# A minibinder against the sheet face of ribosomal protein bS6

The binder covers a β-sheet face of small ribosomal subunit protein bS6 from an Omnitrophica bacterium. Hydrophobic side chains line the middle of this surface, charged ones surround it, and a tyrosine-bearing loop borders one side.

Target sequence: MPAYEAMIIFRPGLGEEEQKARVSEVENILKENQAALQSSQVFGKRRLAYEINKYKEGLYYLINFSASGGAAVSRLKAACNINENVLRVLVVKKEAKSG

Starting binder, 94 residues: GLSADEEEEVKLFVLELLDAMPSKKILRDNADMLKEELKKPSIRRMFKKNGVDVDFSSKSWLKQMIRGFKKNAKSLLKDLGLSADEDFDFDDDD

Co-folded model of the target and the binder:
């Protein structure tokens, strides 16, 4: 079952309760779309590699999951794209062993 | 190799840089921030290992970095445990 890593960057002004709520939303989207969570980690606030909508910092969140098919990835990206608290979402497939 | 913390830092930067690649305007507008990140030892080591050895004293350093990154993105992603199966569509607008 393919494994993915999603980097989600939230706007930097989220308090701890807001962070937990945003993380729960992401986790629920994945679970509702047949993804298995492997890890879920708030990395913290850091300077962006480039400016997004006048923000120079973002709150970085990394989530690793596995899913067999495209639904979980598509739904996650769609939800993030309409979420005003999300500056960026990037989903990348994790490397399988060389073969 | 890099420690786990160093590898995560490099991964975050590589992902953000990959996301910026379609727009040369974004890359040019943020050149100073990119330069600072690329000079970090962990990032510089990983990039050099994967064929992206940038001469920051050159006035064309950003163009060299962009070309090298585009050429070697698959190698970088694989070193970070990420798949490079998707084609990357880079903006060619100057």
């Amino acid at each position: 079952m393919p494994a993915y890593e999603a980097m989600i960057i939230f706007r930097p002004g989220l308090g701890e309760e807001e962070q937990k709520a945003r993380v729960s939303e992401v986790e629920n989207i994945l679970k509702e779309n047949q993804a298995a969570l492997q890890s879920s980690q708030v990395f913290g606030k850091r300077r962006l590699a480039y400016e997004i909508n006048k923000y120079k910092e973002g709150l970085y969140y990394l989530i690793n999951f596995s899913a067999s098919g495209g639904a979980a990835v598509s739904r996650l990206k769609a939800a993030c794209n309409i979420n005003e608290n999300v500056l960026r979402v990037l989903v990348v497939k994790k490397e399988a062993k060389s073969g | 190799g890099l420690s786990a913390d160093e590898e995560e830092e490099v991964k975050l930067f590589v992902l953000e840089l990959l996301d910026a690649m379609p727009s040369k305007k974004i890359l040019r507008d943020n050149a100073d921030m990119l330069k600072e990140e690329l000079k970090k030892p962990s990032i510089r080591r990983m990039f050099k290992k994967n064929g992206v050895d940038v001469d920051f004293s050159s006035k064309s350093w950003l163009k060299q970095m962009i070309r090298g990154f585009k050429k070697n993105a698959k190698s970088l992603l694989k070193d970070l445990g990420l798949s490079a199966d998707e084609d990357f569509d880079f903006d060619d607008d100057d």

All structures and binding effects here are computed, not measured, and reflect how a structure prediction model judges the interface.

At the start, binder helix 1 lies across the sheet, helix 2 meets the target loop around Y50, and the binder's tail runs beside target residues V92 to E95. Every mutation is in the binder. Each design is built on the baseline, the best design so far, and its mutations carry forward only if it replaces that baseline.

## Helices 1 and 2 and the start of the tail

The first design combines D19M and D85V. Binder D19 forms a hydrogen bond with target Y50 and a salt bridge with R88, while binder D85 only grazes target K93. Predicted affinity increases over the starting design, and this becomes the baseline. M19 rests against target R88 and L90, and V85 against target Y4, V91 and V92. Covering nonpolar surface probably outweighs the lost polar bonds, though neither mutation can be credited alone.

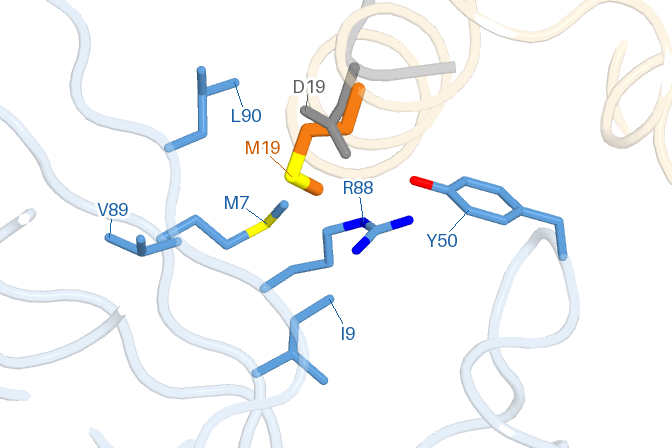
D19M, with the old side chain in gray, the new one in orange, and target residues including Y50, R88 and L90 in blue. The close-ups each come from a single predicted structure, whose polar contacts are dashed; the text follows the consensus of the predictions, so the two can differ.

Next come E9D and L34V. Binder E9 has no lasting target contact, and L34 brushes target A49. With both adopted, the target is expected to be held more tightly, so they carry forward. D9 forms a salt bridge with target R46, while V34 remains marginal and binder E16, L27 and M33 gain contact with target Y50. The shorter acid may place its charge better, or the gain may come from helix 2 settling against the loop.

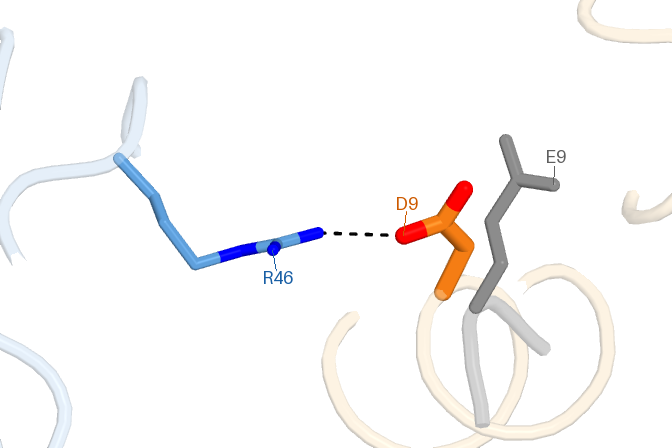
E9D beside target R46.

E16D and L80P are tried together. Binder E16 lies against target A49, Y50 and Y60, with hydrogen bonds that include the A49 backbone and Y60; binder L80, in helix 4, hardly reaches target K97. Predicted binding trails the baseline by far. The binder cannot be placed with confidence, leaving no new contacts to read. Aspartate may be too short for those hydrogen bonds, and proline may disrupt helix 4.

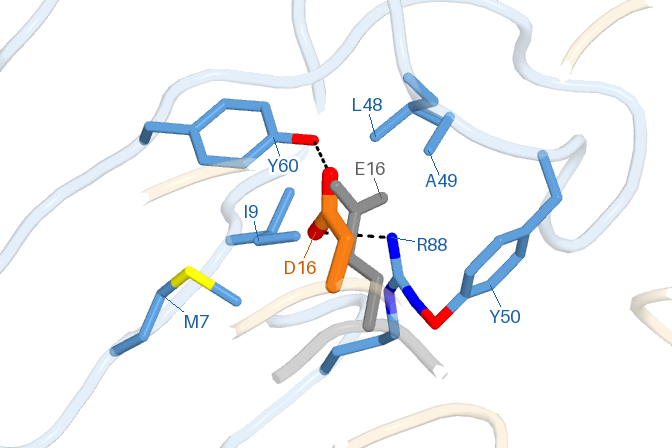
E16D among target residues including A49, Y50 and Y60.

K24S changes a helix 2 residue that makes no stable contact with the target. Computed affinity increases, and S24 joins the baseline. The serine makes no stable contact either, and binder L15 and E16 lose their packing against target V92 and Y50, respectively. The contacts do not explain the gain.

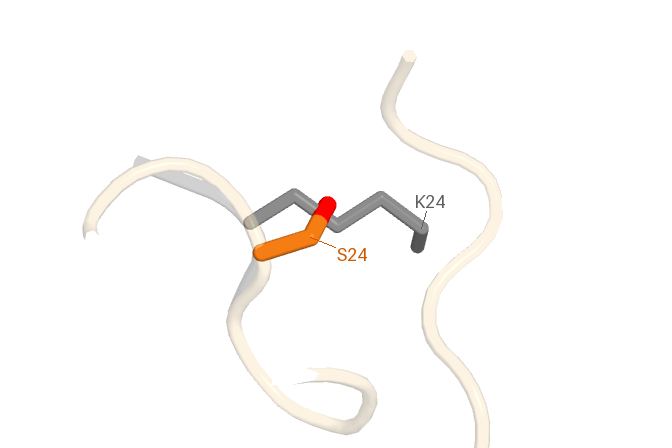
K24S, with no target residue near enough to draw.

In the design with L12F and L27Y, binder L12 starts among target F43, R46, Y60 and L62, and binder L27 against target Y50. The target is predicted to be held more weakly, so the baseline stands. F12 keeps the leucine's neighbors and adds target M7, but Y27 leaves Y50. Either that loss or crowding by the phenyl ring could be responsible.

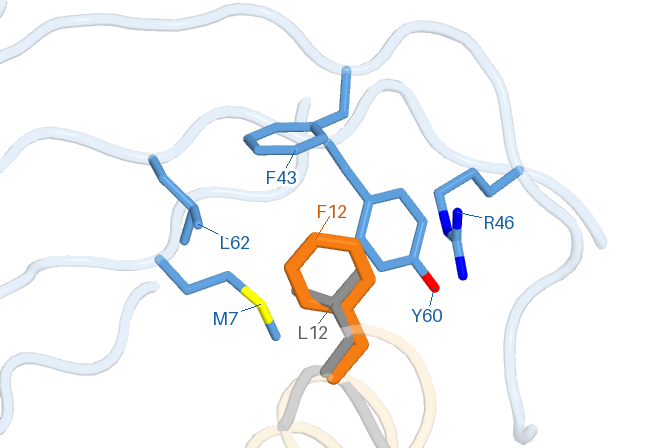
L12F with target M7, F43, R46, Y60 and L62.

E16F replaces the glutamate bonded to target A49 and Y60, and I26E an isoleucine resting on target Y50. Modelled binding falls far behind the baseline. F16 touches target A49 and Y50 without any of the glutamate's hydrogen bonds, while E26 gains a hydrogen bond to Y50 and a salt bridge to target R88. These additions apparently cannot compensate, perhaps because the ring leaves polar target groups without a partner.

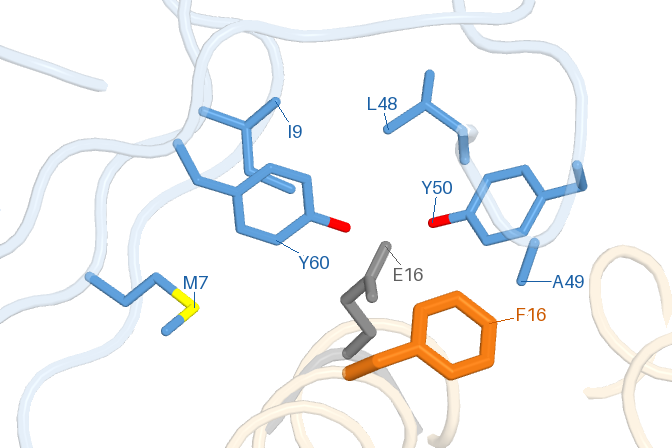
E16F near target residues including A49, Y50 and Y60.

## The tail and helix 4

G81E alters a tail residue whose backbone hydrogen-bonds to the backbone of target E95. Predicted affinity is roughly maintained, and G81 stays. The bond survives, plausibly because it needs no particular side chain. Elsewhere, binder E36 loses its salt bridge to target R47.

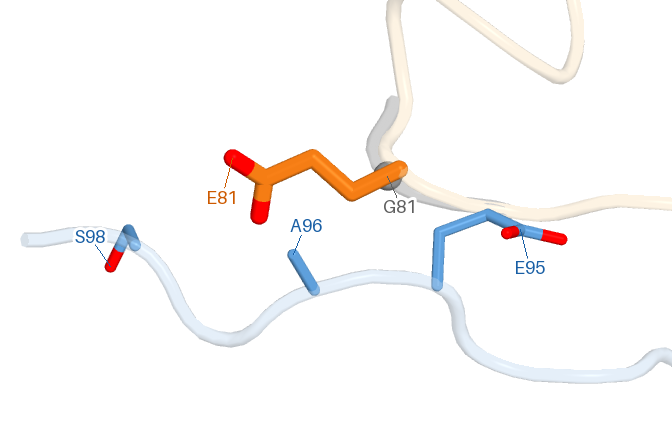
G81E alongside target E95, A96 and S98.

M65F and A84L follow. Binder M65, in helix 4, has no persistent target contact, and A84 skims target K93. The pair is expected to hold the target more tightly and enters the baseline. Neither new side chain adds a contact, but binder L15 regains target V92, and binder E16 reaches target I9 and L48; binder L12 and V85 shed some contacts. An indirect effect on how the binder folds or sits is plausible.

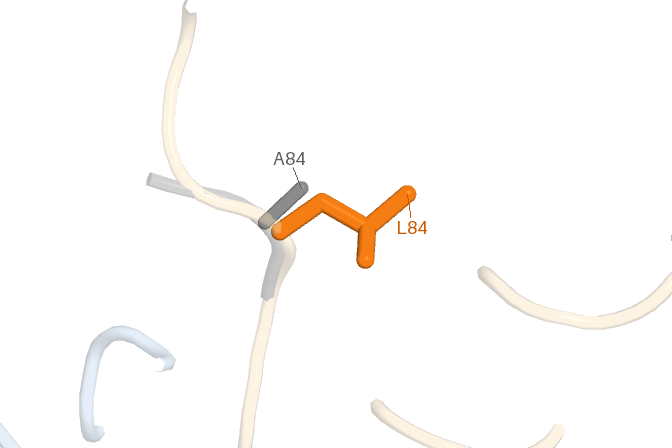
A84L, with no target residue within drawing distance.

## Helix 1 on the sheet and helix 2 at the loop

L18A shortens a helix 1 leucine that leans on target L90. Computed binding trails the baseline by a wide margin. A18 scarcely reaches L90, and more distant contacts also go, including the salt bridge from binder D87 to target K77. As the only mutation, it suggests that covering L90 helps seat the binder.

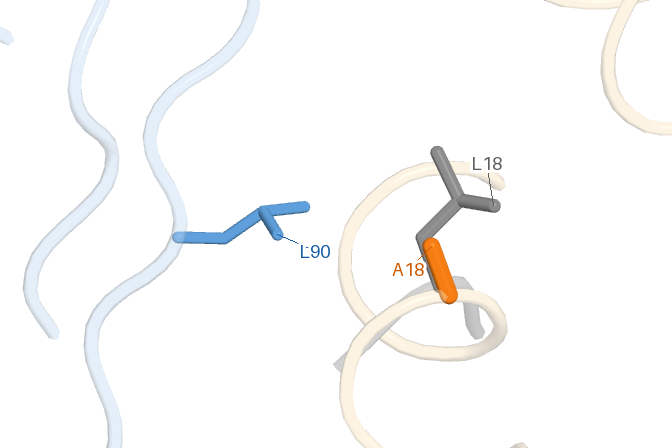
L18A opposite target L90.

L12I and A20V change a leucine lying against target F43, R46 and L62 and an alanine against target Y50. Predicted affinity decreases sharply from the baseline. I12 trades target L62 for M7 and Y60, V20 stays on Y50, and binder E16 loses its hydrogen bond to the target A49 backbone. Both new residues are β-branched, which may strain or shift helix 1.

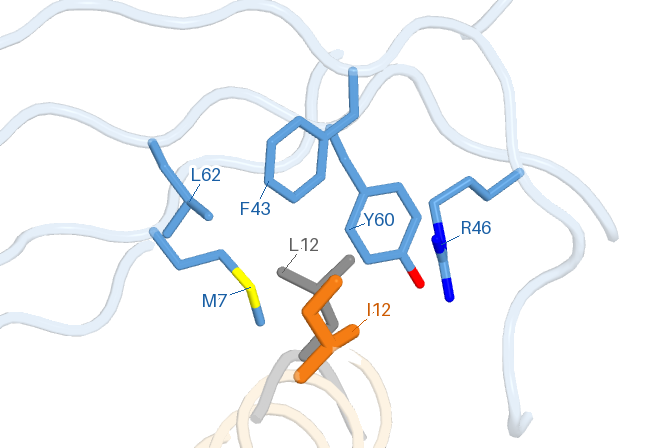
L12I with target M7, F43, R46, Y60 and L62.

L18I is paired with V34A. Binder L18 covers target L90, and binder V34 lightly meets target A49. With these mutations, the target is expected to be held far more weakly. I18 still touches L90 and A34 gains a backbone hydrogen bond with A49, but binder K11 and L12 lose packing against target E5 and F43. Side-chain shape may matter at position 18, although the effect is not isolated.

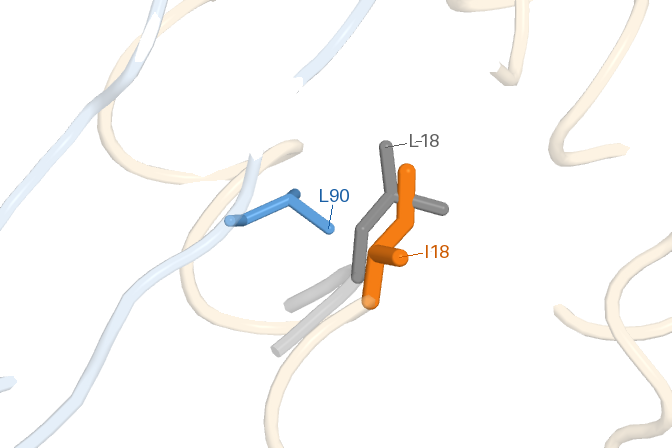
L18I next to target L90.

E16V and M33V both affect residues touching target L48, A49 and Y50, with binder E16 also contacting target I9 and Y60. Predicted binding falls far short of the baseline. V16 retains only Y60, V33 retains only A49, and binder D9 loses its salt bridge to target R46. Valine probably lacks the reach for either site, and its side chain cannot hydrogen-bond.

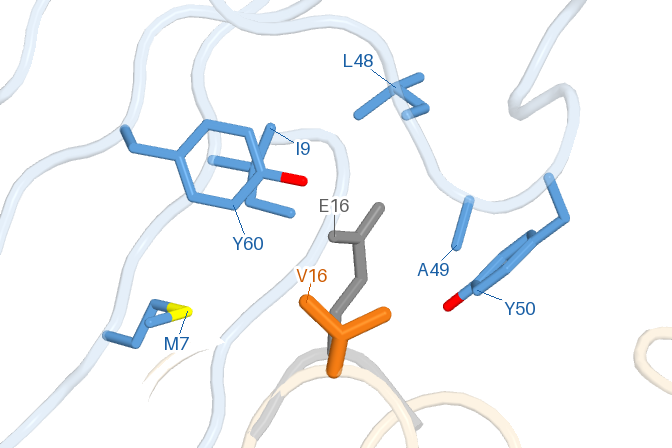
E16V among target residues including I9, A49, Y50 and Y60.

Another design carries E8Y and M33E. Binder E8 touches target F43, and binder M33 spans target L48 to Y50. Modelled affinity decreases relative to the baseline. Y8 adds contact with target L62, whereas E33 keeps only a faint touch on A49. A charge likely suits this loop surface less well than methionine does, though Y8 may share the blame.

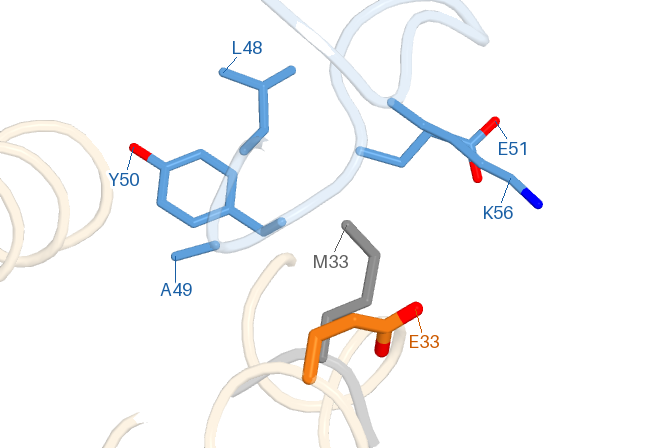
M33E by target L48, A49, Y50, E51 and K56.

L15V trims a leucine set among target M7, L90 and V92. The target is predicted to be held much more weakly than by the baseline. V15 no longer reaches V92, and binder E16 and L27 lose packing against target Y50. The shorter, β-branched side chain seems to fill this hydrophobic patch poorly and unsettle contacts beyond it.

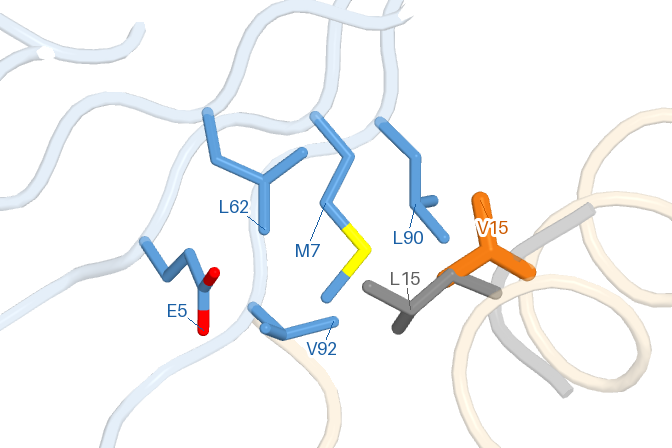
L15V over target residues including M7, L90 and V92.

L18R and E37R place arginines at binder positions that contact target L90 and A49, respectively. Computed binding trails the baseline. R18 still lies against L90, and R37 adds a hydrogen bond to the target R47 backbone, but binder L12 loses target F43 and binder E16 loses target I9 and L48. Arginine's aliphatic stem may partly stand in for leucine while helix 1 fits less closely overall.

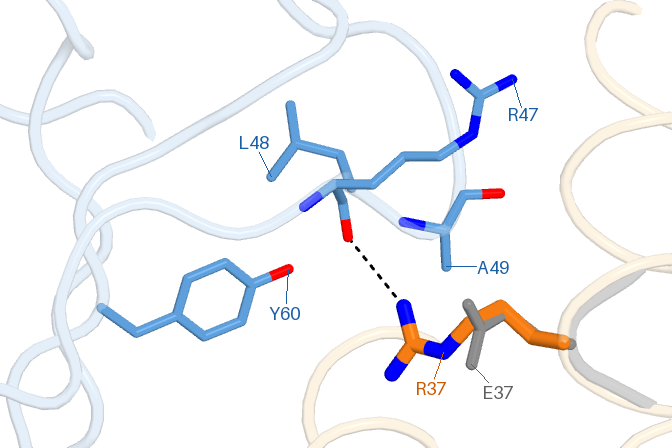
E37R near target R47, L48, A49 and Y60.

L18F and L82M replace the helix 1 leucine on target L90 and the tail leucine on target V92 and K94. Predicted affinity decreases steeply, leaving the baseline unchanged. F18 makes only glancing contact with L90, M82 loses K94, and binder K11, L12 and L15 also give up packing. The ring may be too bulky here, but its effect cannot be separated from the tail mutation.

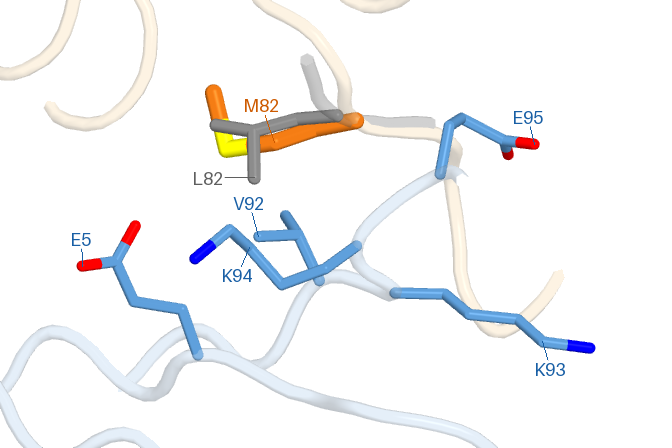
L82M beside target E5, V92, K93, K94 and E95.

## The whole interface

The best design carries E9D, D19M, K24S, L34V, M65F, A84L and D85V. It is predicted to bind far better than the start, with a confidently modelled interface.

Final sequence: GLSADEEEDVKLFVLELLMAMPSSKILRDNADMVKEELKKPSIRRMFKKNGVDVDFSSKSWLKQFIRGFKKNAKSLLKDLGLSLVEDFDFDDDD

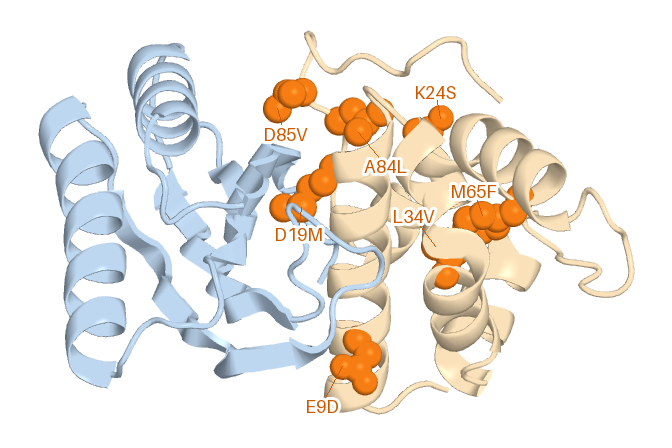
The final complex, with the target in pale blue, the binder in pale orange, and side chains that differ from the start as orange spheres.

The predictions favor a hydrophobic helix face across the target's sheet: binder L12 against target F43 and L62, binder L15 and L18 around target L90, and binder M19 reaching target M7, I9 and R88. Single mutations support leucine at 15 and 18, while the evidence at 12 and 19 comes from pairs.

At the target's loop, they favor glutamate at binder position 16, bonded to the target A49 backbone and Y60. Every design replacing it fares far worse, although each has a second mutation. Nonpolar binder residues I26, L27 and M33 surround target Y50, and binder D9 pairs with target R46 at the rim. In the tail, the favored arrangement has backbone hydrogen bonds from binder positions 81 and 83, with L82 and V85 covering target V92.

The predictions argue against shortening the helix 1 leucines, swapping them for β-branched or aromatic residues, or putting a short or charged side chain at position 33. They do not reward a new peripheral hydrogen bond or salt bridge when helix 1 loses its fit to the sheet.